The target is a gammaproteobacterial phospholipid transport system transporter-binding protein: MSERFTLEHRSDTQARVCGRIDVDNAARALAAGEPLSVARGRLEIDLKDLQSADSVTLAVLLAWSARARRSGGELVYRDVSPRLRSIAHLSDAEGLLGIESRDN

The starting design is a 76-residue minibinder: SKEKREELEARLERLIEGKNLFKVNVMLEIYLGFLEEHGESEEGRKKKEKAKKTIKEALEDFDKKIAEVEKELEKL

Predicted structure:
Amino acid sequence: MSERFTLEHRSDTQARVCGRIDVDNAARALAAGEPLSVARGRLEIDLKDLQSADSVTLAVLLAWSARARRSGGELVYRDVSPRLRSIAHLSDAEGLLGIESRDN
Amino acid sequence: SKEKREELEARLERLIEGKNLFKVNVMLEIYLGFLEEHGESEEGRKKKEKAKKTIKEALEDFDKKIAEVEKELEKL
Repeated sequence: MSERFTLEHRSDTQARVCGRIDVDNAARALAAGEPLSVARGRLEIDLKDLQSADSVTLAVLLAWSARARRSGGELVYRDVSPRLRSIAHLSDAEGLLGIESRDN
Repeated sequence: SKEKREELEARLERLIEGKNLFKVNVMLEIYLGFLEEHGESEEGRKKKEKAKKTIKEALEDFDKKIAEVEKELEKL
């Protein structure tokens, strides 16, 4: 048993991810993101305390974002770690997640 | 030990099931999300191709962990 991440709803427009997403909890992480898709506007997701930075983590973030867009909302990821940004860059996923650092 | 073997076998089953659920759900969510936004345009097709790379790499991570657990079982 390993519960290594949490998804905290801070308000109607802000949420926070803490811990690690990995192969052992990825399916649960996908399911945990369902409430994010009911937000009909922009929902800011703070990734400051997200400690994982791998392709499984990226795929979960992509899926959360895609589901929210399909439901008429938008997830905005904030405080993306340098390592996660680098992995997203190498996977050509920065644009899909809206986290390209050059636009800052 | 028998307890360790049972623990590893249960984890292996969860990893295999988790991989299958992850693959289906991630592909579906990403495919439908870009289809809804871009239809079957060239832009949508390109975005789906980029997402496939991330999905492939994630599935490789599942396979690596599964292989690690299988190796641990071989030692018992």

The binder lays two helices across a largely helical site. Target Val23, Ala26, Leu30, Val56, Ala59, Leu62 and Ala63 offer a nonpolar surface, accompanied by acidic Asp24, Asp54 and Asp92 and basic Arg67, Arg69 and Arg70. All structures and binding effects here are computed predictions, not laboratory measurements. Each variant adds mutations to the baseline, the best binder so far.

Problem: In the binder's second helix, Asp61 sits near the like-charged target Asp54, and Phe62 rests against target Val23 and Ala26. What do D61F and F62R do?

Solution: Predicted binding is greatly reduced, and the baseline stays. No reliable pose emerges, but putting a charge on a nonpolar patch is a plausible cause.

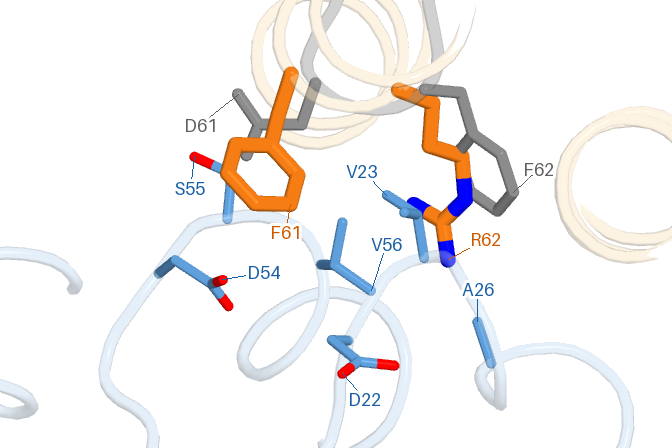
D61F and F62R overlaid on the baseline pose near target Val23, Ala26 and Asp54, with old side chains gray, new ones orange and target residues blue. Only one of the repeated predictions is pictured each time, with dashes for its possible hydrogen bonds; the text goes by what most predictions agree on, which may be fewer bonds.

Problem: Binder Glu36, in the first helix, touches target Arg70. What if E36D accompanies F62E, replacing the ring beside target Val23 and Ala26?

Solution: Again predicted binding is sharply reduced, and both mutations are dropped. The binder cannot be placed with confidence. Both charges have now fared badly at position 62, suggesting a need for a hydrophobic side chain.

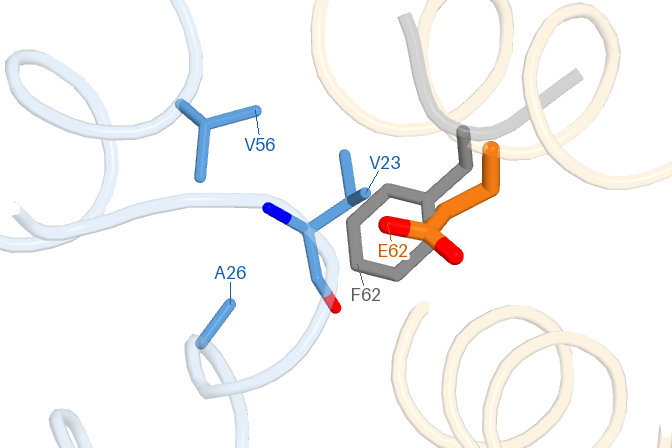
F62E overlaid on the baseline pose near target Val23, Ala26 and Val56.

Problem: Binder Glu37 forms a salt bridge with target Arg69, while binder Asp61 neighbours target Asp54. Do the length changes E37D and D61E matter?

Solution: Predicted binding is essentially unchanged, so the baseline stands. Asp37 keeps the bridge, Glu61 reaches target Val56, and binder Lys53 pairs with target Asp92. The added contacts bring no evident benefit.

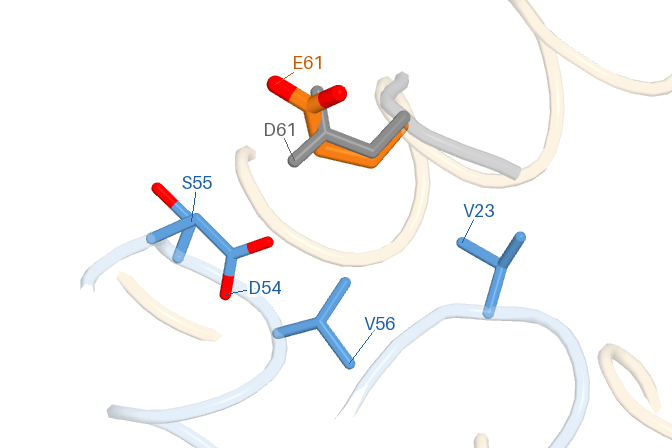
D61E beside target Asp54 and Val56.

Problem: Leu15, in the binder's first helix, touches target Val23; Glu57, in its second, hydrogen-bonds to target Ser55 and Ser91. How do L15Q and E57I fare?

Solution: They greatly reduce predicted binding and are discarded. Gln15 hydrogen-bonds to target Asp24, and Ile57 leans on target Ser55. The cost may be lost nonpolar packing, a greasy group beside a hydroxyl, or both.

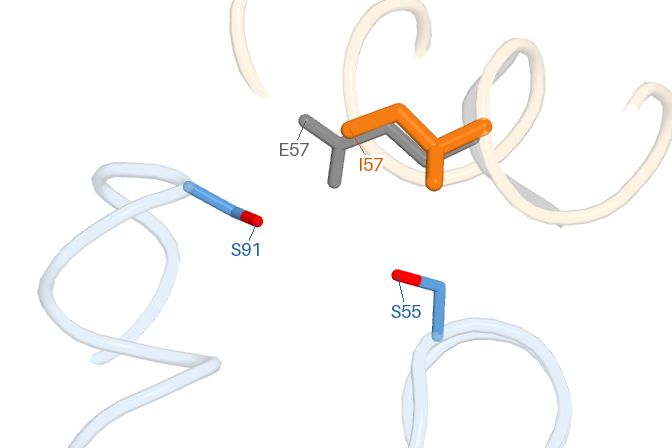
E57I beside target Ser55 and Ser91.

Problem: Binder Ile30 contacts target Leu62 and Ala63. Binder Lys53 touches target Ser91 and hydrogen-bonds to the target's Leu90 backbone. What follows from I30V and K53L?

Solution: The baseline remains, with predicted binding about unchanged. Val30 retains target Leu62 and Leu53 retains target Ser91, so the contacts surrendered seem dispensable here.

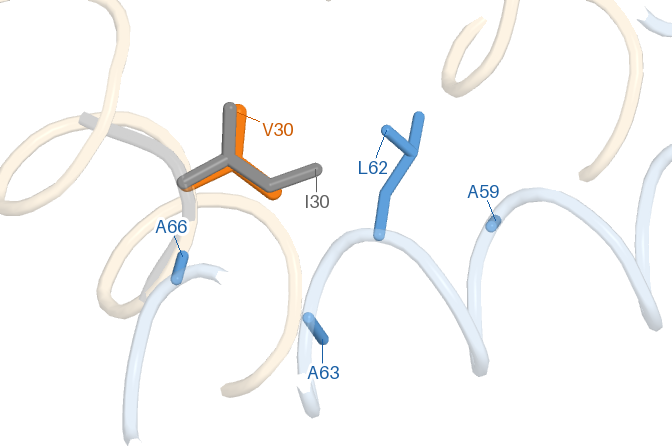
I30V beside target Leu62 and Ala63.

Problem: On the binder's second helix, Thr54 meets target Leu58, Ala59 and Leu62, and binder Ala58 meets target Ser55 and Val56. What happens with T54L and A58Y?

Solution: Predicted binding is heavily reduced, and neither is kept. With no trustworthy pose, crowding is only an inference: these small residues probably let the helix sit close.

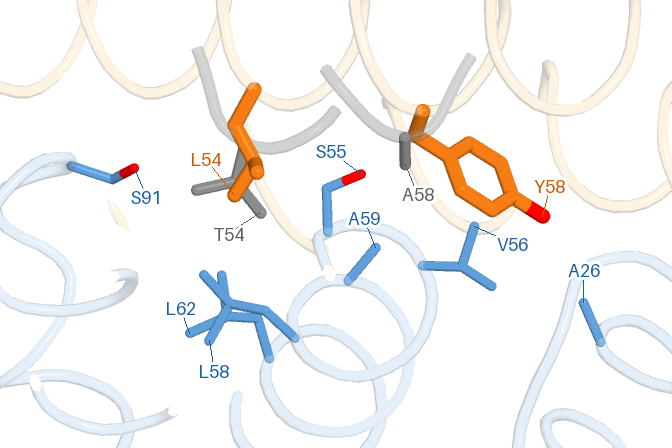
T54L and A58Y among target Ser55, Val56, Ala59 and Leu62.

Problem: Binder Leu15 touches target Val23, and binder Phe22 covers target Ala26, Leu30 and Ala59. What does exchanging them, through L15F and F22L, do?

Solution: The exchange greatly reduces predicted binding and is set aside. Phe15 touches target Val23 and Asp24, but Leu22 misses target Ala26. Binder Val26 shifts from target Leu30 to Ala63, and binder Glu36 and Glu37 lose their arginine partners. The ring at 22 may help seat the whole helix.

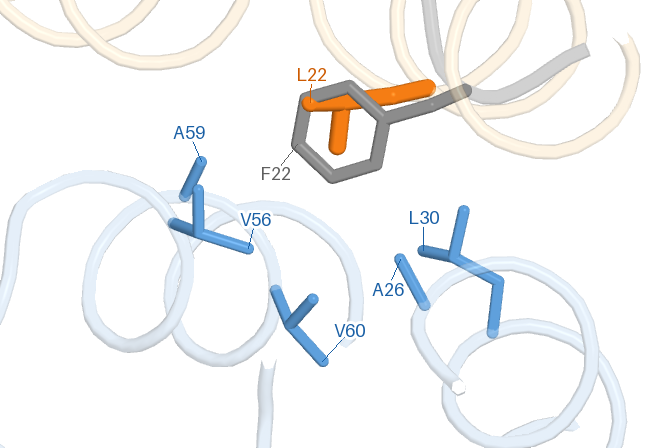
F22L near target Ala26, Leu30 and Ala59.

Problem: Binder Glu29 lies against target Ala63 and bridges to target Arg67 and Arg70; binder Asp61 faces target Asp54. What is the effect of E29G with D61R?

Solution: Predicted binding is strongly reduced, leaving the baseline in place. Arg61 gains a salt bridge to target Asp54, but Gly29 only grazes target Ala66, and binder Glu36 and Glu37 lose their arginine contacts. One new bridge probably cannot offset these losses and glycine's tendency to loosen helices.

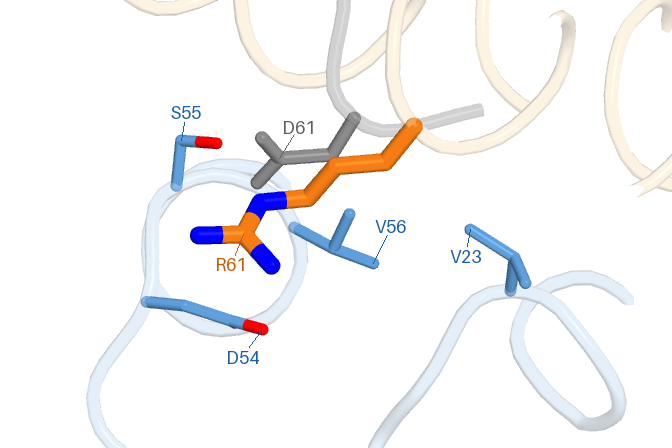
D61R beside target Asp54 and Val56.

Problem: Binder Ile30 rests on target Leu62 and Ala63, and binder Leu32 on target Arg70. How do I30Y and L32W compare?

Solution: This variant, with predicted binding greatly reduced, is dropped. Its placement is uncertain, though the rings may be too bulky for this part of the first helix.

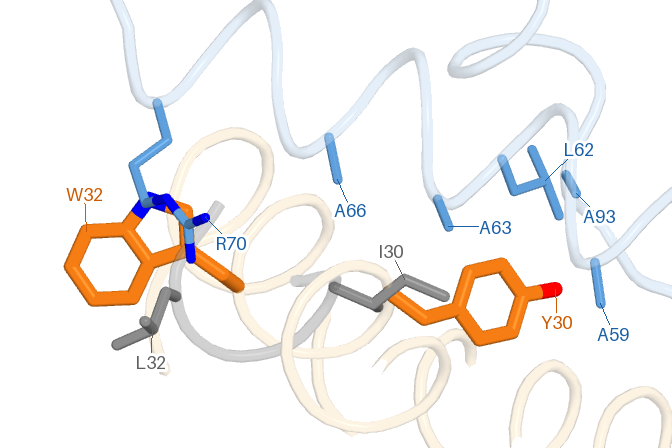
I30Y and L32W near target Leu62, Ala63 and Arg70.

Problem: Binder Leu32 touches target Arg70, and binder Glu57 hydrogen-bonds to target Ser55 and Ser91. What about L32E with E57S?

Solution: Predicted binding is improved, and both mutations enter the baseline. Glu32 still lies against target Arg70, while Ser57 just brushes target Ser55. Binder Lys53 trades its backbone hydrogen bond for a salt bridge to target Asp92. An acid may suit the arginine cluster, and removing Glu57 may free Lys53, but their contributions cannot be separated.

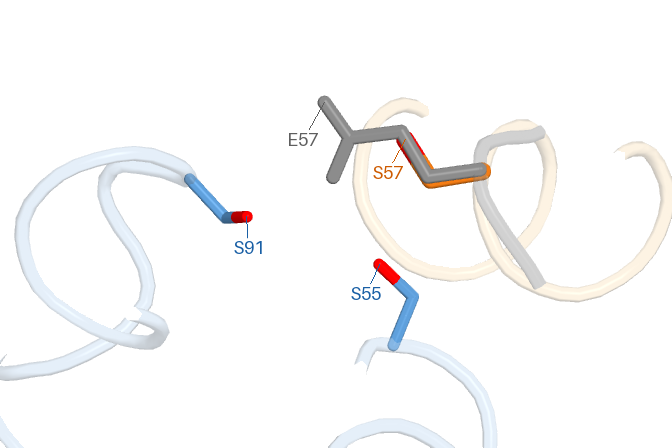
E57S beside target Ser55 and Ser91.

Problem: Gly33, in the binder's first helix, grazes target Ala66 and Arg70; Ala51, in its second, grazes target Leu62 and Leu96. What do G33A and A51G yield?

Solution: Predicted binding is sharply reduced, so the pair is rejected. Ala33 settles against target Ala66, but Gly51 has no lasting contact. Binder Lys47 loses target Leu96, and the Lys53 bridge disappears. Glycine may unsettle the second helix.

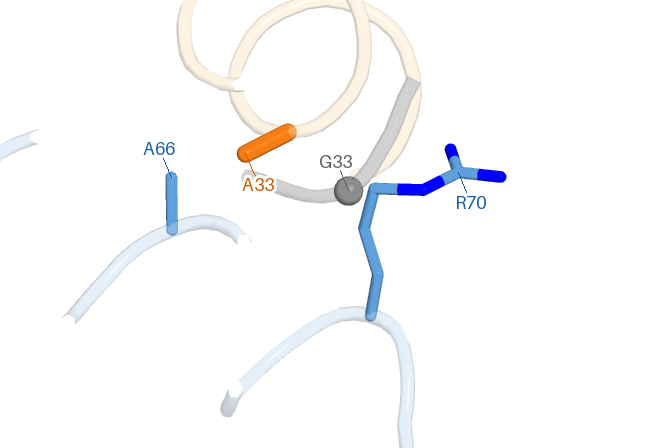
G33A beside target Ala66 and Arg70.

Problem: Binder Glu29 bridges to target Arg67 and Arg70, while binder Ala51 lightly touches target Leu62 and Leu96. Where do E29D and A51M lead?

Solution: To greatly reduced predicted binding, and no change of baseline. Met51 contacts target Leu62, Ala93 and Leu96, but Asp29 bridges only to target Arg67. Target Asp92 switches from binder Lys53 to Lys50. The acid may be too short, or methionine too large.

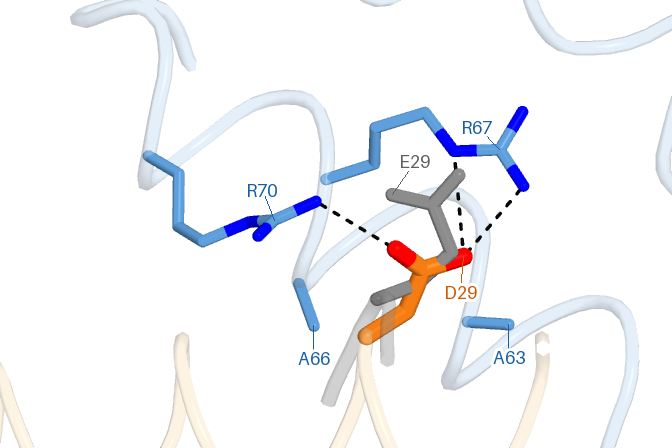
E29D near target Arg67 and Arg70.

Problem: Binder Ala51 sits by target Leu62 and Leu96, and binder Phe62 against target Val23 and Ala26. What results from A51K and F62Q?

Solution: Predicted binding is severely reduced, and neither carries forward. No dependable pose is found; both mutations put polar groups beside nonpolar surface, where shedding water is probably costly.

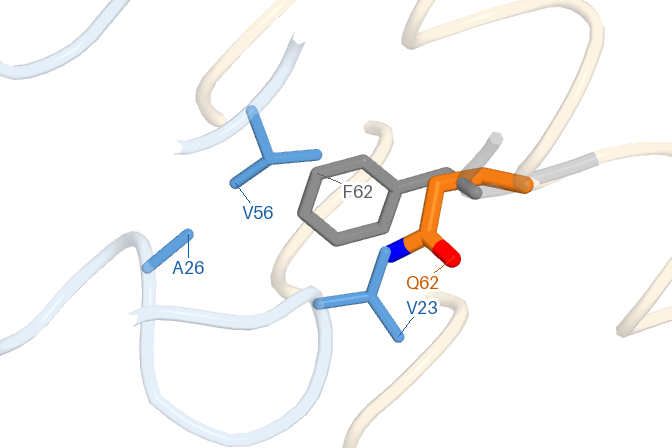
F62Q overlaid on the baseline pose near target Val23, Ala26 and Val56.

Problem: Binder Lys50 touches target Asp92, and binder Asp61 lies near target Asp54. How does K50D with D61F perform?

Solution: Predicted binding is reduced, and the baseline holds. Phe61 contacts target Val23 and Val56, and binder Glu36 bridges to target Arg70. However, Asp50 now faces target Asp92, and that repulsion may outweigh the gains.

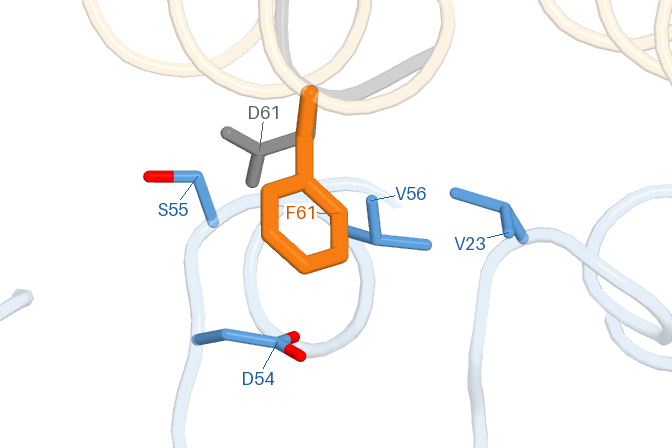
D61F near target Val23, Asp54 and Val56.

Problem: Binder Phe22 covers target Ala26, Leu30 and Ala59, and binder Lys53 pairs with target Asp92. What do F22E and K53Q change?

Solution: They greatly reduce predicted binding and are not retained. The pose is unresolved, but a charge on the hydrophobic patch is a likely cause, perhaps compounded by losing the salt bridge.

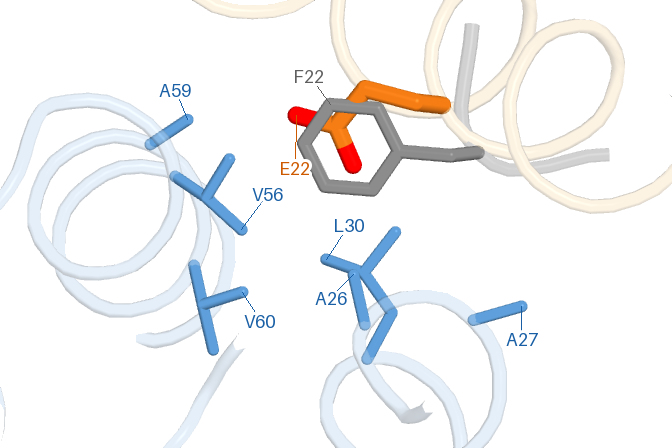
F22E overlaid on the baseline pose near target Ala26, Leu30 and Ala59.

Problem: Leu21, in the binder's first helix, scarcely reaches target Ala27, while binder Lys53 bridges to target Asp92. What comes of L21F and K53F?

Solution: With predicted binding reduced, the baseline stays. Phe21 contacts target Ala27 and Leu30, Phe53 contacts target Ser91, and binder Val26 loses target Ala59. Since leucine was tolerated at 53, the cost may reflect aromatic bulk or loss of the bridge acquired since.

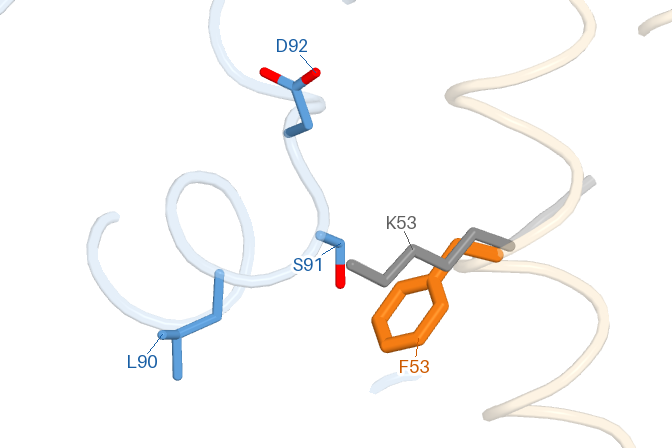
K53F near target Leu90, Ser91 and Asp92.

Problem: In the binder's first helix, Asn20 has no lasting target contact, and Gly33 grazes target Ala66 and Arg70. What happens with N20R and G33A?

Solution: Predicted binding is improved, and both join the baseline. Ala33 nestles against target Ala66 and Arg70, and binder Glu36 gains a bridge to that arginine, although binder Val26 loses target Ala59. Alanine may fill a gap and steady the helix, which would implicate A51G in the earlier pairing. Arg20 makes no stable contact, so contacts cannot explain any share it has.

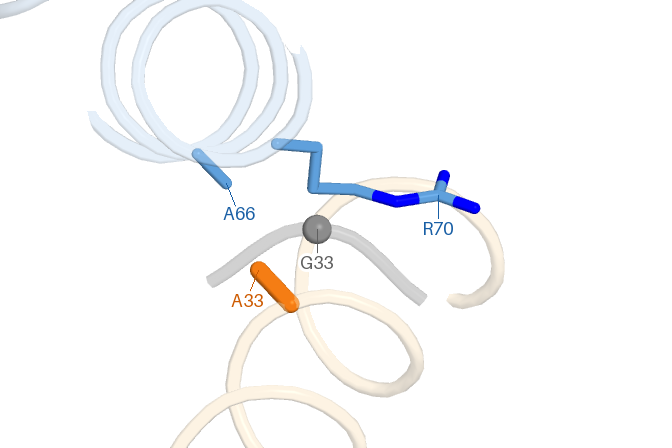
G33A beside target Ala66 and Arg70.

The best design carries N20R, L32E, G33A and E57S, with a confidently modelled interface and predicted binding greatly improved over the start: SKEKREELEARLERLIEGKRLFKVNVMLEIYEAFLEEHGESEEGRKKKEKAKKTIKSALEDFDKKIAEVEKELEKL

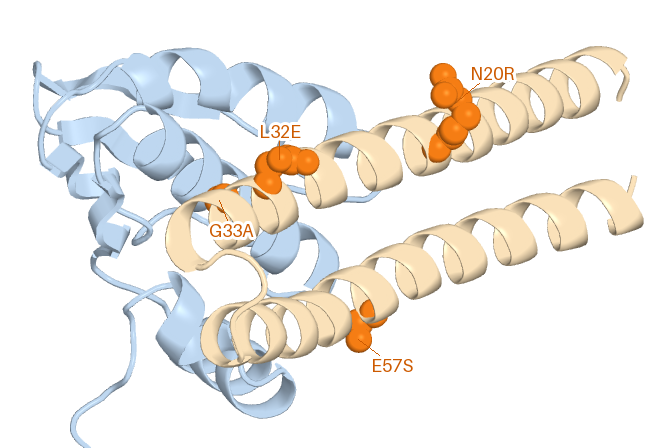
The final complex, with the target pale blue, the binder pale orange and side chains that differ from the start as orange spheres.

What does this target want? Because mutations came in pairs, single-position lessons are inferences. The predictions favor a hydrophobic binder face: phenylalanines at 22 and 62 over target Val23, Ala26, Leu30 and Ala59, supported by binder Leu15 and a medium aliphatic residue at 30. They favor compact residues where the helices approach the target, as in binder Ala33, Ala51, Thr54, Ser57 and Ala58.

Around that face, they favor complementary charges: binder acids at 29, 32, 36 and 37 toward target Arg67, Arg69 and Arg70, with glutamate's reach at 29, and binder Arg11, Lys50 and Lys53 toward target Asp24 and Asp92. They disfavor polar replacements for the two phenylalanines, glycine at 29 or 51, large rings at 30 or 58, and an acid at 50.